Target: Knr4/Smi1-like domain-containing protein

Target sequence (possibly one domain of the protein): MKKILKKISETAIKQGEFSFTPEQSEAKWLGNQPATLAEIEEAEARLGLTLPDDYKDFLLITNGFTTPNEHVDPSFSRINDVAFLKDVDPQLIEIWTENIELLDVAVKLARSIIVGGRDEEQYFLLIPPVIENADWEYWKFASWIPGEDPYEGLENYFINVLDFLKSA

Starting nanobody binder, numbered sequentially along the chain: QVQLQESGGGLVQAGGSLRLSCKASGISVKKVAMTWYRQAPGKERELVALIDMFGYIRTVDSVKGRFTISRDNVQNTVYLEMNNLKPEDTAVYYCNAKDPSTRLEYWGQGTQVTVSS

Backbone model:
Amino acid sequence: MKKILKKISETAIKQGEFSFTPEQSEAKWLGNQPATLAEIEEAEARLGLTLPDDYKDFLLITNGFTTPNEHVDPSFSRINDVAFLKDVDPQLIEIWTENIELLDVAVKLARSIIVGGRDEEQYFLLIPPVIENADWEYWKFASWIPGEDPYEGLENYFINVLDFLKSA
Amino acid sequence: QVQLQESGGGLVQAGGSLRLSCKASGISVKKVAMTWYRQAPGKERELVALIDMFGYIRTVDSVKGRFTISRDNVQNTVYLEMNNLKPEDTAVYYCNAKDPSTRLEYWGQGTQVTVSS
Repeated sequence: MKKILKKISETAIKQGEFSFTPEQSEAKWLGNQPATLAEIEEAEARLGLTLPDDYKDFLLITNGFTTPNEHVDPSFSRINDVAFLKDVDPQLIEIWTENIELLDVAVKLARSIIVGGRDEEQYFLLIPPVIENADWEYWKFASWIPGEDPYEGLENYFINVLDFLKSA
Repeated sequence: QVQLQESGGGLVQAGGSLRLSCKASGISVKKVAMTWYRQAPGKERELVALIDMFGYIRTVDSVKGRFTISRDNVQNTVYLEMNNLKPEDTAVYYCNAKDPSTRLEYWGQGTQVTVSS
């Protein structure tokens, strides 16, 4: 995880096609200070959920991350700003619910939390399983159809961010 | 071929209003995601507002309550109504259409909005 995030940061800053703060450019780092265990535990209590280990490992590396891809790949929020999609954007869920062909997606949207992209074109969503001990789903999500772009986990997502950045 | 033509930009005093228009040809605005972006000098291009084929509207927090996106399907045109303009709204405003089936994007040429204090 950390190695991929460092490669994304260094590659994006070297390319010079994005605006970064002087601090980001000097450090060659698009992340933040790590979240503390206390911050993660407080967020879990607030959400009423146990977050997946993959996402918690990411937070212990960096509390949020700036992705460099021109609003295509959402940036990740600080853990304190993570919220349920239903509380942030209920309109999106209503629209998907009203279309019978989209109901299976709408049900997942209704359970999801937003971990990135609140002021960007696409959200990044984590979707808790309904079956105990099943895997969480990791979606980049747009307001068009098909809106869902699933990833196996955060490392897979960030590998794709790096690959797209290198091919640009 | 798809073309997007922005209009309605200009110089305006702080607290003023402008309405931007994006007239589309070669694509139907009701079948795609239509988005307004802006780019201020020395900054990255940022999302302002979007409207999709279902009428879903998303507006970024910095302009929420001041800017309104709308669509006229008969005129094949998307609007951005900008009220209570501030100097920080100064930017080139771009219309964007994204076809989700092909992931192709189309951009207008941009229109300058300048808000003087």

All structures here, and all gains or losses in binding, are computed rather than measured.

## Arg58→Lys

I'd call Arg58→Lys, in the binder's CDR2, a predicted winner over the starting design. Arginine hydrogen-bonds to the backbone of target loop residues Gly117, Arg118 and Glu120 and rests against target Tyr123. Lysine, also a long, positive hydrogen-bond donor, does the same. The only new feature is that binder Glu44 comes near the like-charged target Glu70, so the contacts don't explain the gain. Lys58 is carried forward.

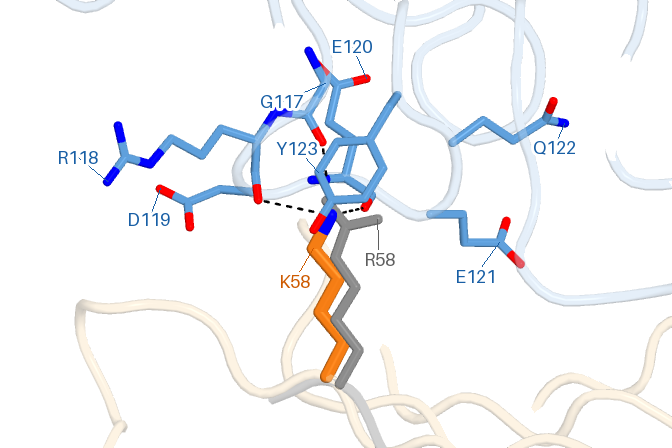
Arg58→Lys beside target Gly117 to Tyr123, with the old side chain gray, the new one orange and the target's residues blue. Each close-up shows one of several predicted models, with close polar atoms joined by dashes; the description keeps to bonds found in a majority of the models.

## Tyr56→Trp

Tyr56→Trp, also in CDR2, sends predicted binding sharply downward from the best design so far. The binder's tyrosine hydrogen-bonds to target Asp89 and nestles against that residue, Ser143 and the helix bearing Gln91, Leu92 and Ile95. The mutant cannot be placed reliably on the target. Tryptophan is bulkier and lacks the hydroxyl, and either difference could spoil the fit.

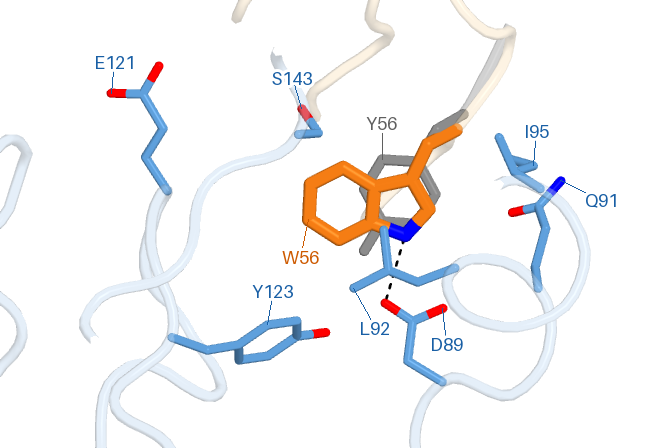
Tyr56→Trp among target Asp89, Gln91, Leu92, Ile95 and Ser143.

## Tyr56→Ile

For Tyr56→Ile, predicted binding is far lower, and no dependable complex emerges. Isoleucine is hydrophobic, like target Leu92 and Ile95, but has neither a flat ring nor a way to hydrogen-bond to Asp89. Hydrophobicity alone appears insufficient here.

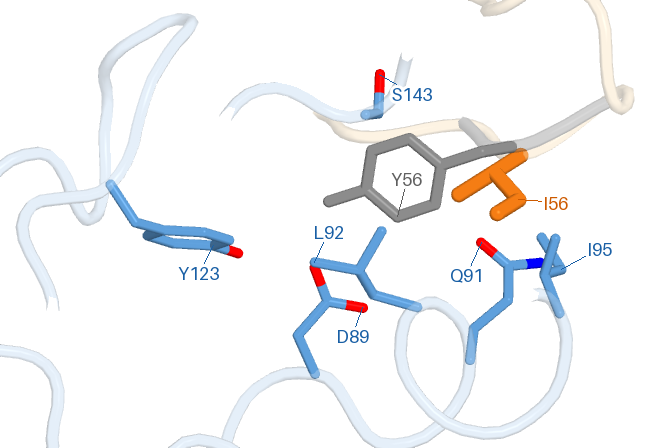
Tyr56→Ile laid onto the earlier design's pose, near target Asp89, Leu92 and Ile95.

## Phe54→Trp

I'd count Phe54→Trp, in CDR2, as a winner for predicted binding. In the best design so far, phenylalanine lies against target Ile95, Trp144 and Ile145, while tryptophan keeps only the Ile145 contact. A large nonpolar side chain is reasonable beside this hydrophobic patch, but the contacts do not account for the improvement. Trp54 is carried forward with Lys58.

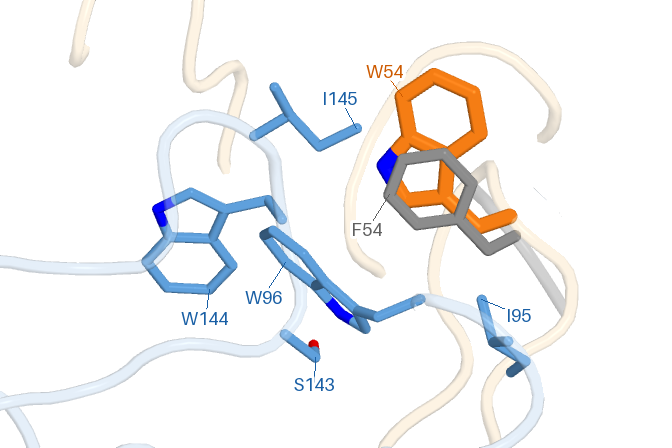
Phe54→Trp near target Ile95, Trp96, Trp144 and Ile145.

## Leu50→Gln with Tyr56→Trp

With Leu50→Gln and Tyr56→Trp together, the predicted direction is steeply downward. Binder Leu50, in CDR2, only grazes target Glu121 and Ser143, whereas Tyr56 supplies the hydrogen bond to target Asp89. The mutant's position on the target is uncertain. Trp56 was already very costly alone, so this says little about a polar glutamine at position 50.

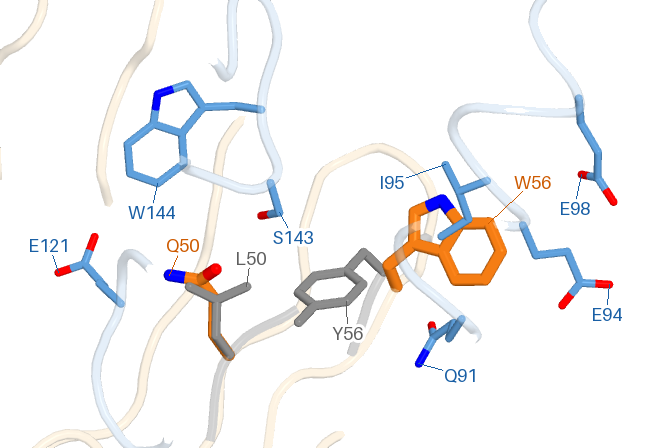
Leu50→Gln and Tyr56→Trp laid onto the earlier design's pose, near target Gln91, Ile95, Glu121 and Ser143.

## Asp52→Asn

For Asp52→Asn, in CDR2, predicted binding is lower. Aspartate hydrogen-bonds to target Ser143, and the similarly sized but uncharged asparagine bonds to that residue's backbone. Elsewhere, binder Leu50 settles against target Glu121, while binder Ala33 loses contact with target Trp144. The altered bond or the lost contact may account for the drop. Asp52 stays.

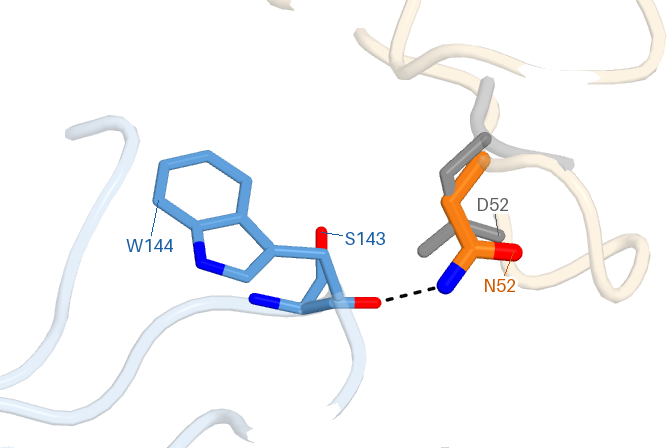
Asp52→Asn beside target Ser143 and Trp144.

## Ala33→Tyr

I'd call Ala33→Tyr, in CDR1, a heavy loser for predicted binding. Alanine's methyl group sits against target Trp144, and with tyrosine there is no trustworthy binding arrangement. An aromatic ring can stack with tryptophan given room, but this spot probably has space only for something small.

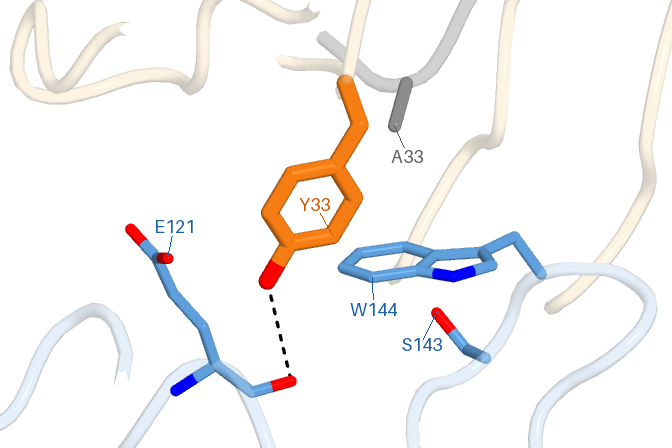
Ala33→Tyr near target Glu121, Ser143 and Trp144.

## Leu50→Ile

Leu50→Ile moves predicted binding in no clear direction. Both side chains just brush target Glu121 and Ser143. They share size and hydrophobic character, and shifting the branch point seems to matter little at so light a contact. Leu50 is retained.

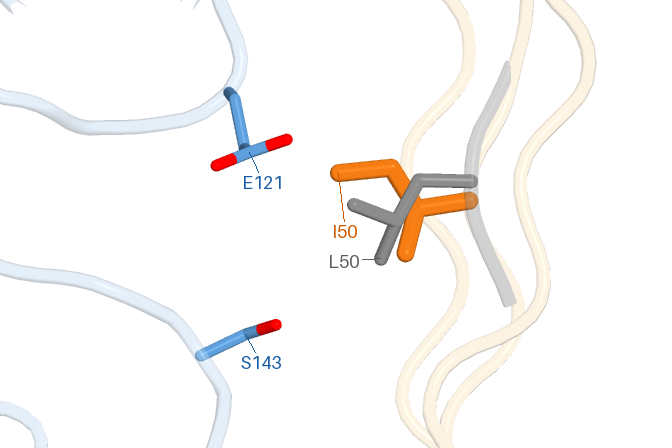
Leu50→Ile beside target Glu121 and Ser143.

## Pro100→Lys

For Pro100→Lys, in CDR3, predicted binding is much lower. Proline lies against target Trp144, and the lysine mutant has no well-defined placement. Proline offers a compact nonpolar surface to the indole ring and also stiffens the binder's loop. A flexible, charged lysine may give up both advantages.

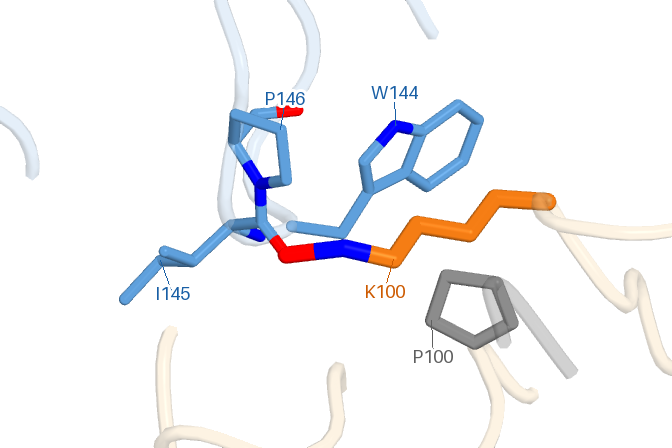
Pro100→Lys near target Trp144, Ile145 and Pro146.

## Leu50→Asn with Tyr56→Trp

I'd rate Leu50→Asn with Tyr56→Trp a big loser for predicted binding. The pair puts a short amide where leucine skims target Glu121 and Ser143, and removes the tyrosine that bonds to target Asp89. No convincing complex results. Asparagine does not rescue Trp56, and its own effect cannot be separated out.

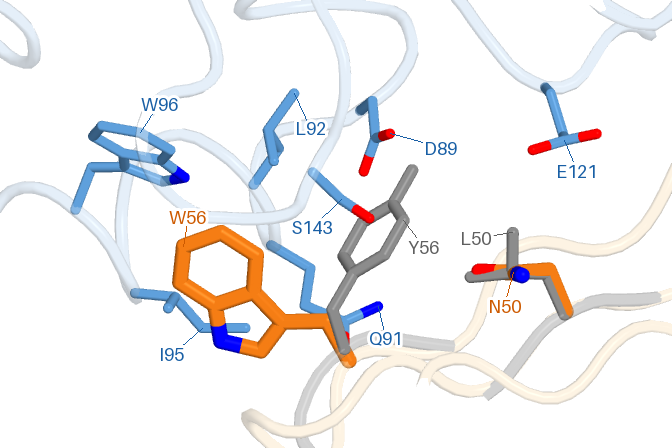
Leu50→Asn and Tyr56→Trp laid onto the earlier design's pose, near target Asp89, Leu92, Ile95, Glu121 and Ser143.

## Gly55→Ser

Gly55→Ser, in CDR2, shifts predicted binding neither up nor down to any clear degree. Glycine and serine both make only glancing contact with target Gln91, which is probably why a small polar side chain is tolerated. Binder Trp54 picks up a contact with target Ile95, without evident benefit. Gly55 is kept.

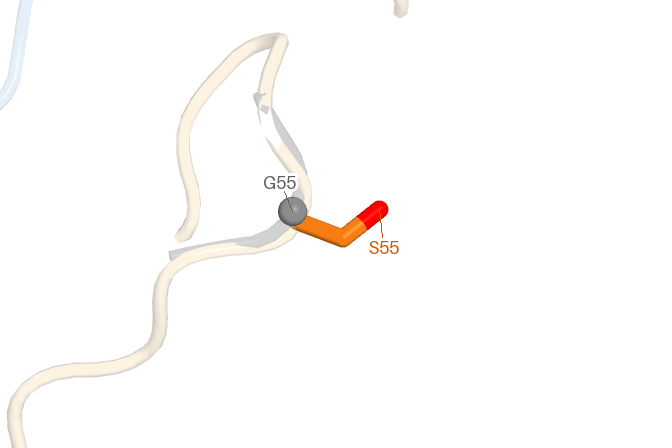
Gly55→Ser, with no target residue close enough to be drawn.

## Tyr56→Leu

For Tyr56→Leu, predicted binding is far lower, and the binder's placement becomes unreliable. Leucine branches farther from the backbone than isoleucine, yet fares similarly. Neither can reproduce tyrosine's broad face against the target helix or its hydrogen bond to Asp89.

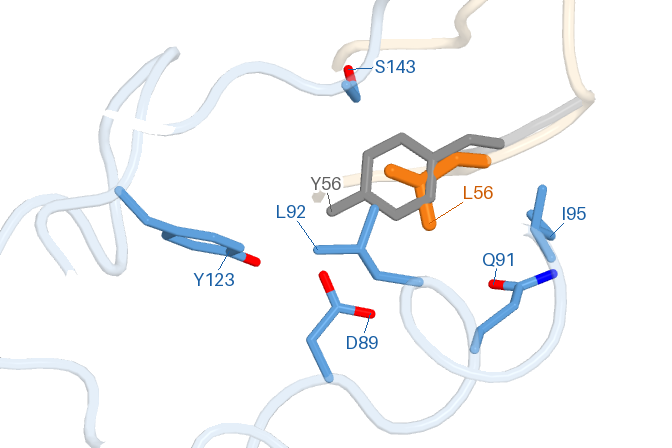
Tyr56→Leu among target Asp89, Gln91, Leu92 and Ile95.

## Lys58→Trp

I'd call Lys58→Trp a major loser for predicted binding. Lysine hydrogen-bonds to the backbone of target Gly117, Arg118 and Glu120 and lies along Tyr123, whereas the mutant finds no credible fit. Arginine and lysine both bring a flexible, positive tip to this acidic loop. A rigid, neutral indole probably cannot reach the same backbone oxygens.

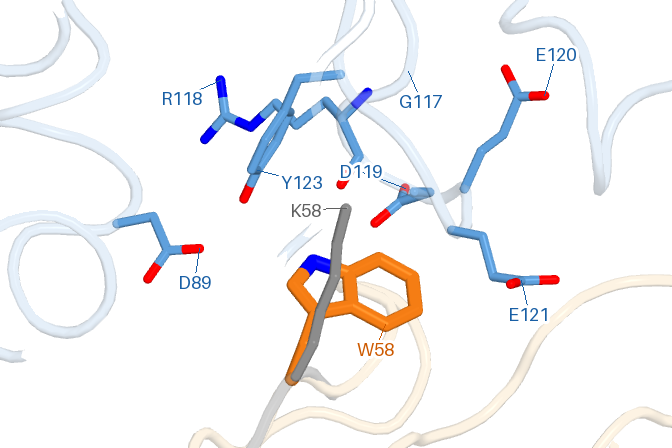
Lys58→Trp laid onto the earlier design's pose, beside target Gly117 to Glu121 and Tyr123.

## Tyr56→Glu with Glu105→Asp

Tyr56→Glu with Glu105→Asp takes predicted binding a long way down, and leaves the geometry of the complex in doubt. Glutamate at 56 removes the ring and would bring a negative charge toward target Asp89. The CDR3 mutation merely shortens a side chain that grazes target His71. Position 56 is the likelier cause, though neither mutation is tested alone.

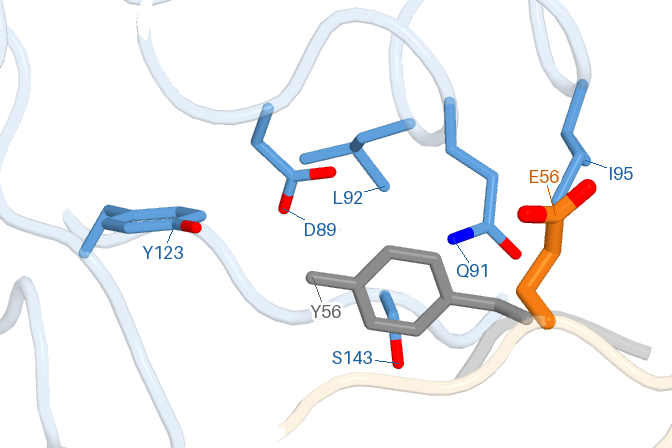
Tyr56→Glu laid onto the earlier design's pose, near target Asp89, Gln91, Leu92 and Ile95.

## Tyr56→Phe

For Tyr56→Phe, predicted binding is again far lower, with no reliable model of the complex. Phenylalanine keeps the ring that lies against target Leu92 and Ile95 and lacks only the hydroxyl. This points to the hydroxyl, and presumably its bond to target Asp89, as a key part of tyrosine's role.

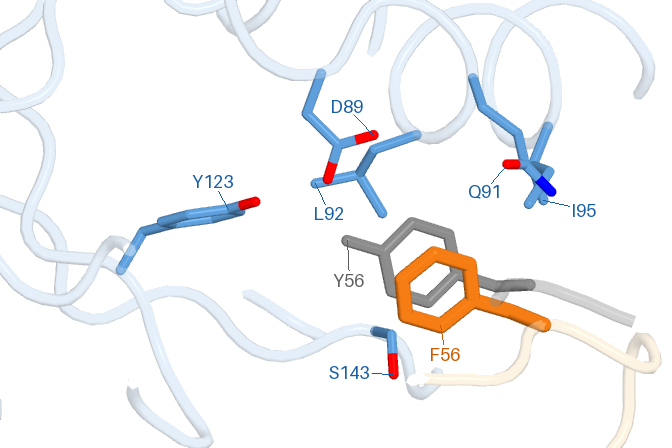
Tyr56→Phe among target Asp89, Gln91, Leu92, Ile95 and Ser143.

## Tyr56→Thr

I'd judge Tyr56→Thr a severe loser for predicted binding, and the mutant has no settled position on the target. Threonine has a hydroxyl, but probably holds it too near the backbone to reach target Asp89, and offers little surface to the helix. The site seems to need the hydroxyl at the far end of a ring.

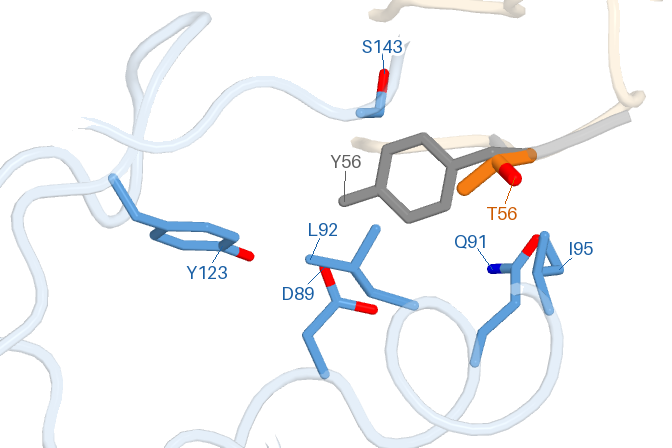
Tyr56→Thr laid onto the earlier design's pose, near target Asp89, Leu92, Ile95 and Ser143.

## Asp52→Asn with Trp54→Leu

With Asp52→Asn and Trp54→Leu together, the predicted direction is upward. Where aspartate hydrogen-bonded to target Ser143, asparagine bonds to its backbone and also rests against it. Leucine contacts both target Ile95 and Ile145, where tryptophan met only Ile145, and binder Met53 gains a contact with Ile145.

Asn52 alone lowered predicted binding in the same background, so the gain presumably comes from Leu54 or from the pairing, but Leu54 is not tested alone. The smaller side chain may let CDR2 settle more snugly against the hydrophobic patch. Both mutations are kept.

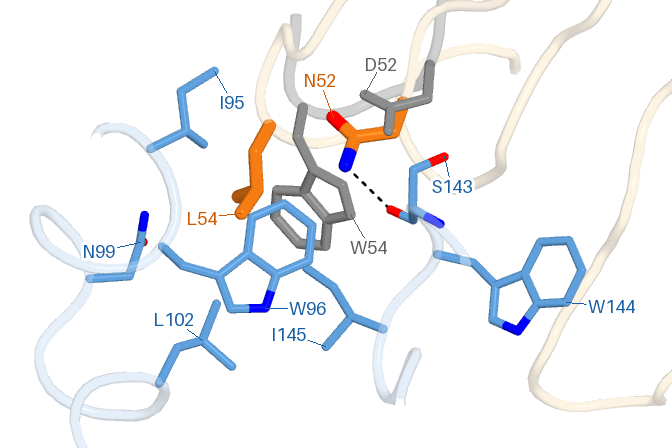
Asp52→Asn and Trp54→Leu near target Ile95, Trp96, Ser143, Trp144 and Ile145.

## The overall best design

The best design carries Asp52→Asn, Phe54→Leu and Arg58→Lys relative to the start. Its predicted binding is far better than the starting nanobody's, and its modelled interface is moderately confident.

Final sequence: QVQLQESGGGLVQAGGSLRLSCKASGISVKKVAMTWYRQAPGKERELVALINMLGYIKTVDSVKGRFTISRDNVQNTVYLEMNNLKPEDTAVYYCNAKDPSTRLEYWGQGTQVTVSS

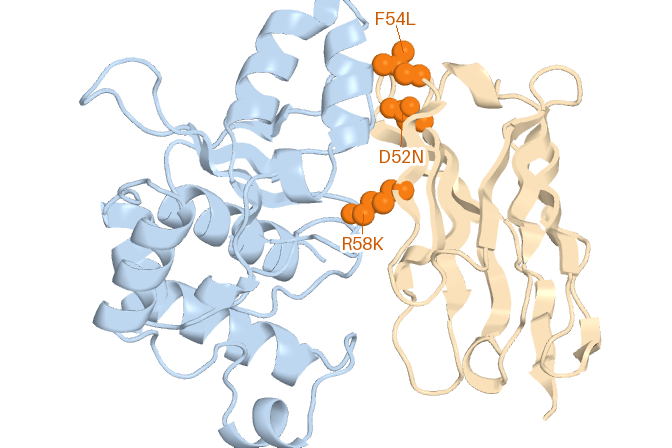
The whole final complex, with the target pale blue, the binder pale orange and the side chains that differ from the start as orange spheres.

## What this target wants from a binder

The predictions favor an interface centered on CDR2. Binder position 56 needs tyrosine, with its ring against the target's Gln91, Leu92 and Ile95 and its hydroxyl bonded to Asp89. Position 58 needs a long, positive donor for the backbone of the target's Gly117 to Glu120 loop, with lysine preferred over arginine.

Position 54 suits a hydrophobic side chain facing target Ile95 and Ile145. Leucine paired with Asn52 does best, although aspartate is the better choice at 52 alongside Trp54. Around target Trp144, the predictions favor keeping the binder's compact Ala33 and Pro100. The lightly engaged positions 50 and 55 tolerate isoleucine and serine respectively, without gain.

Other modelled contacts are never tested by mutation. Binder Lys98 forms a salt bridge with target Glu121, and the backbone of binder Ile57 bonds to target Gln91. In the framework, Tyr37 meets target His71 and Glu121, Glu44 meets Phe18 and Ser19, Leu47 meets Glu120, and Val60 and Asp61 meet Asp119.

The predictions argue against replacing Tyr56, even with phenylalanine, and against a bulky aromatic at 33 or 58 or lysine at 100.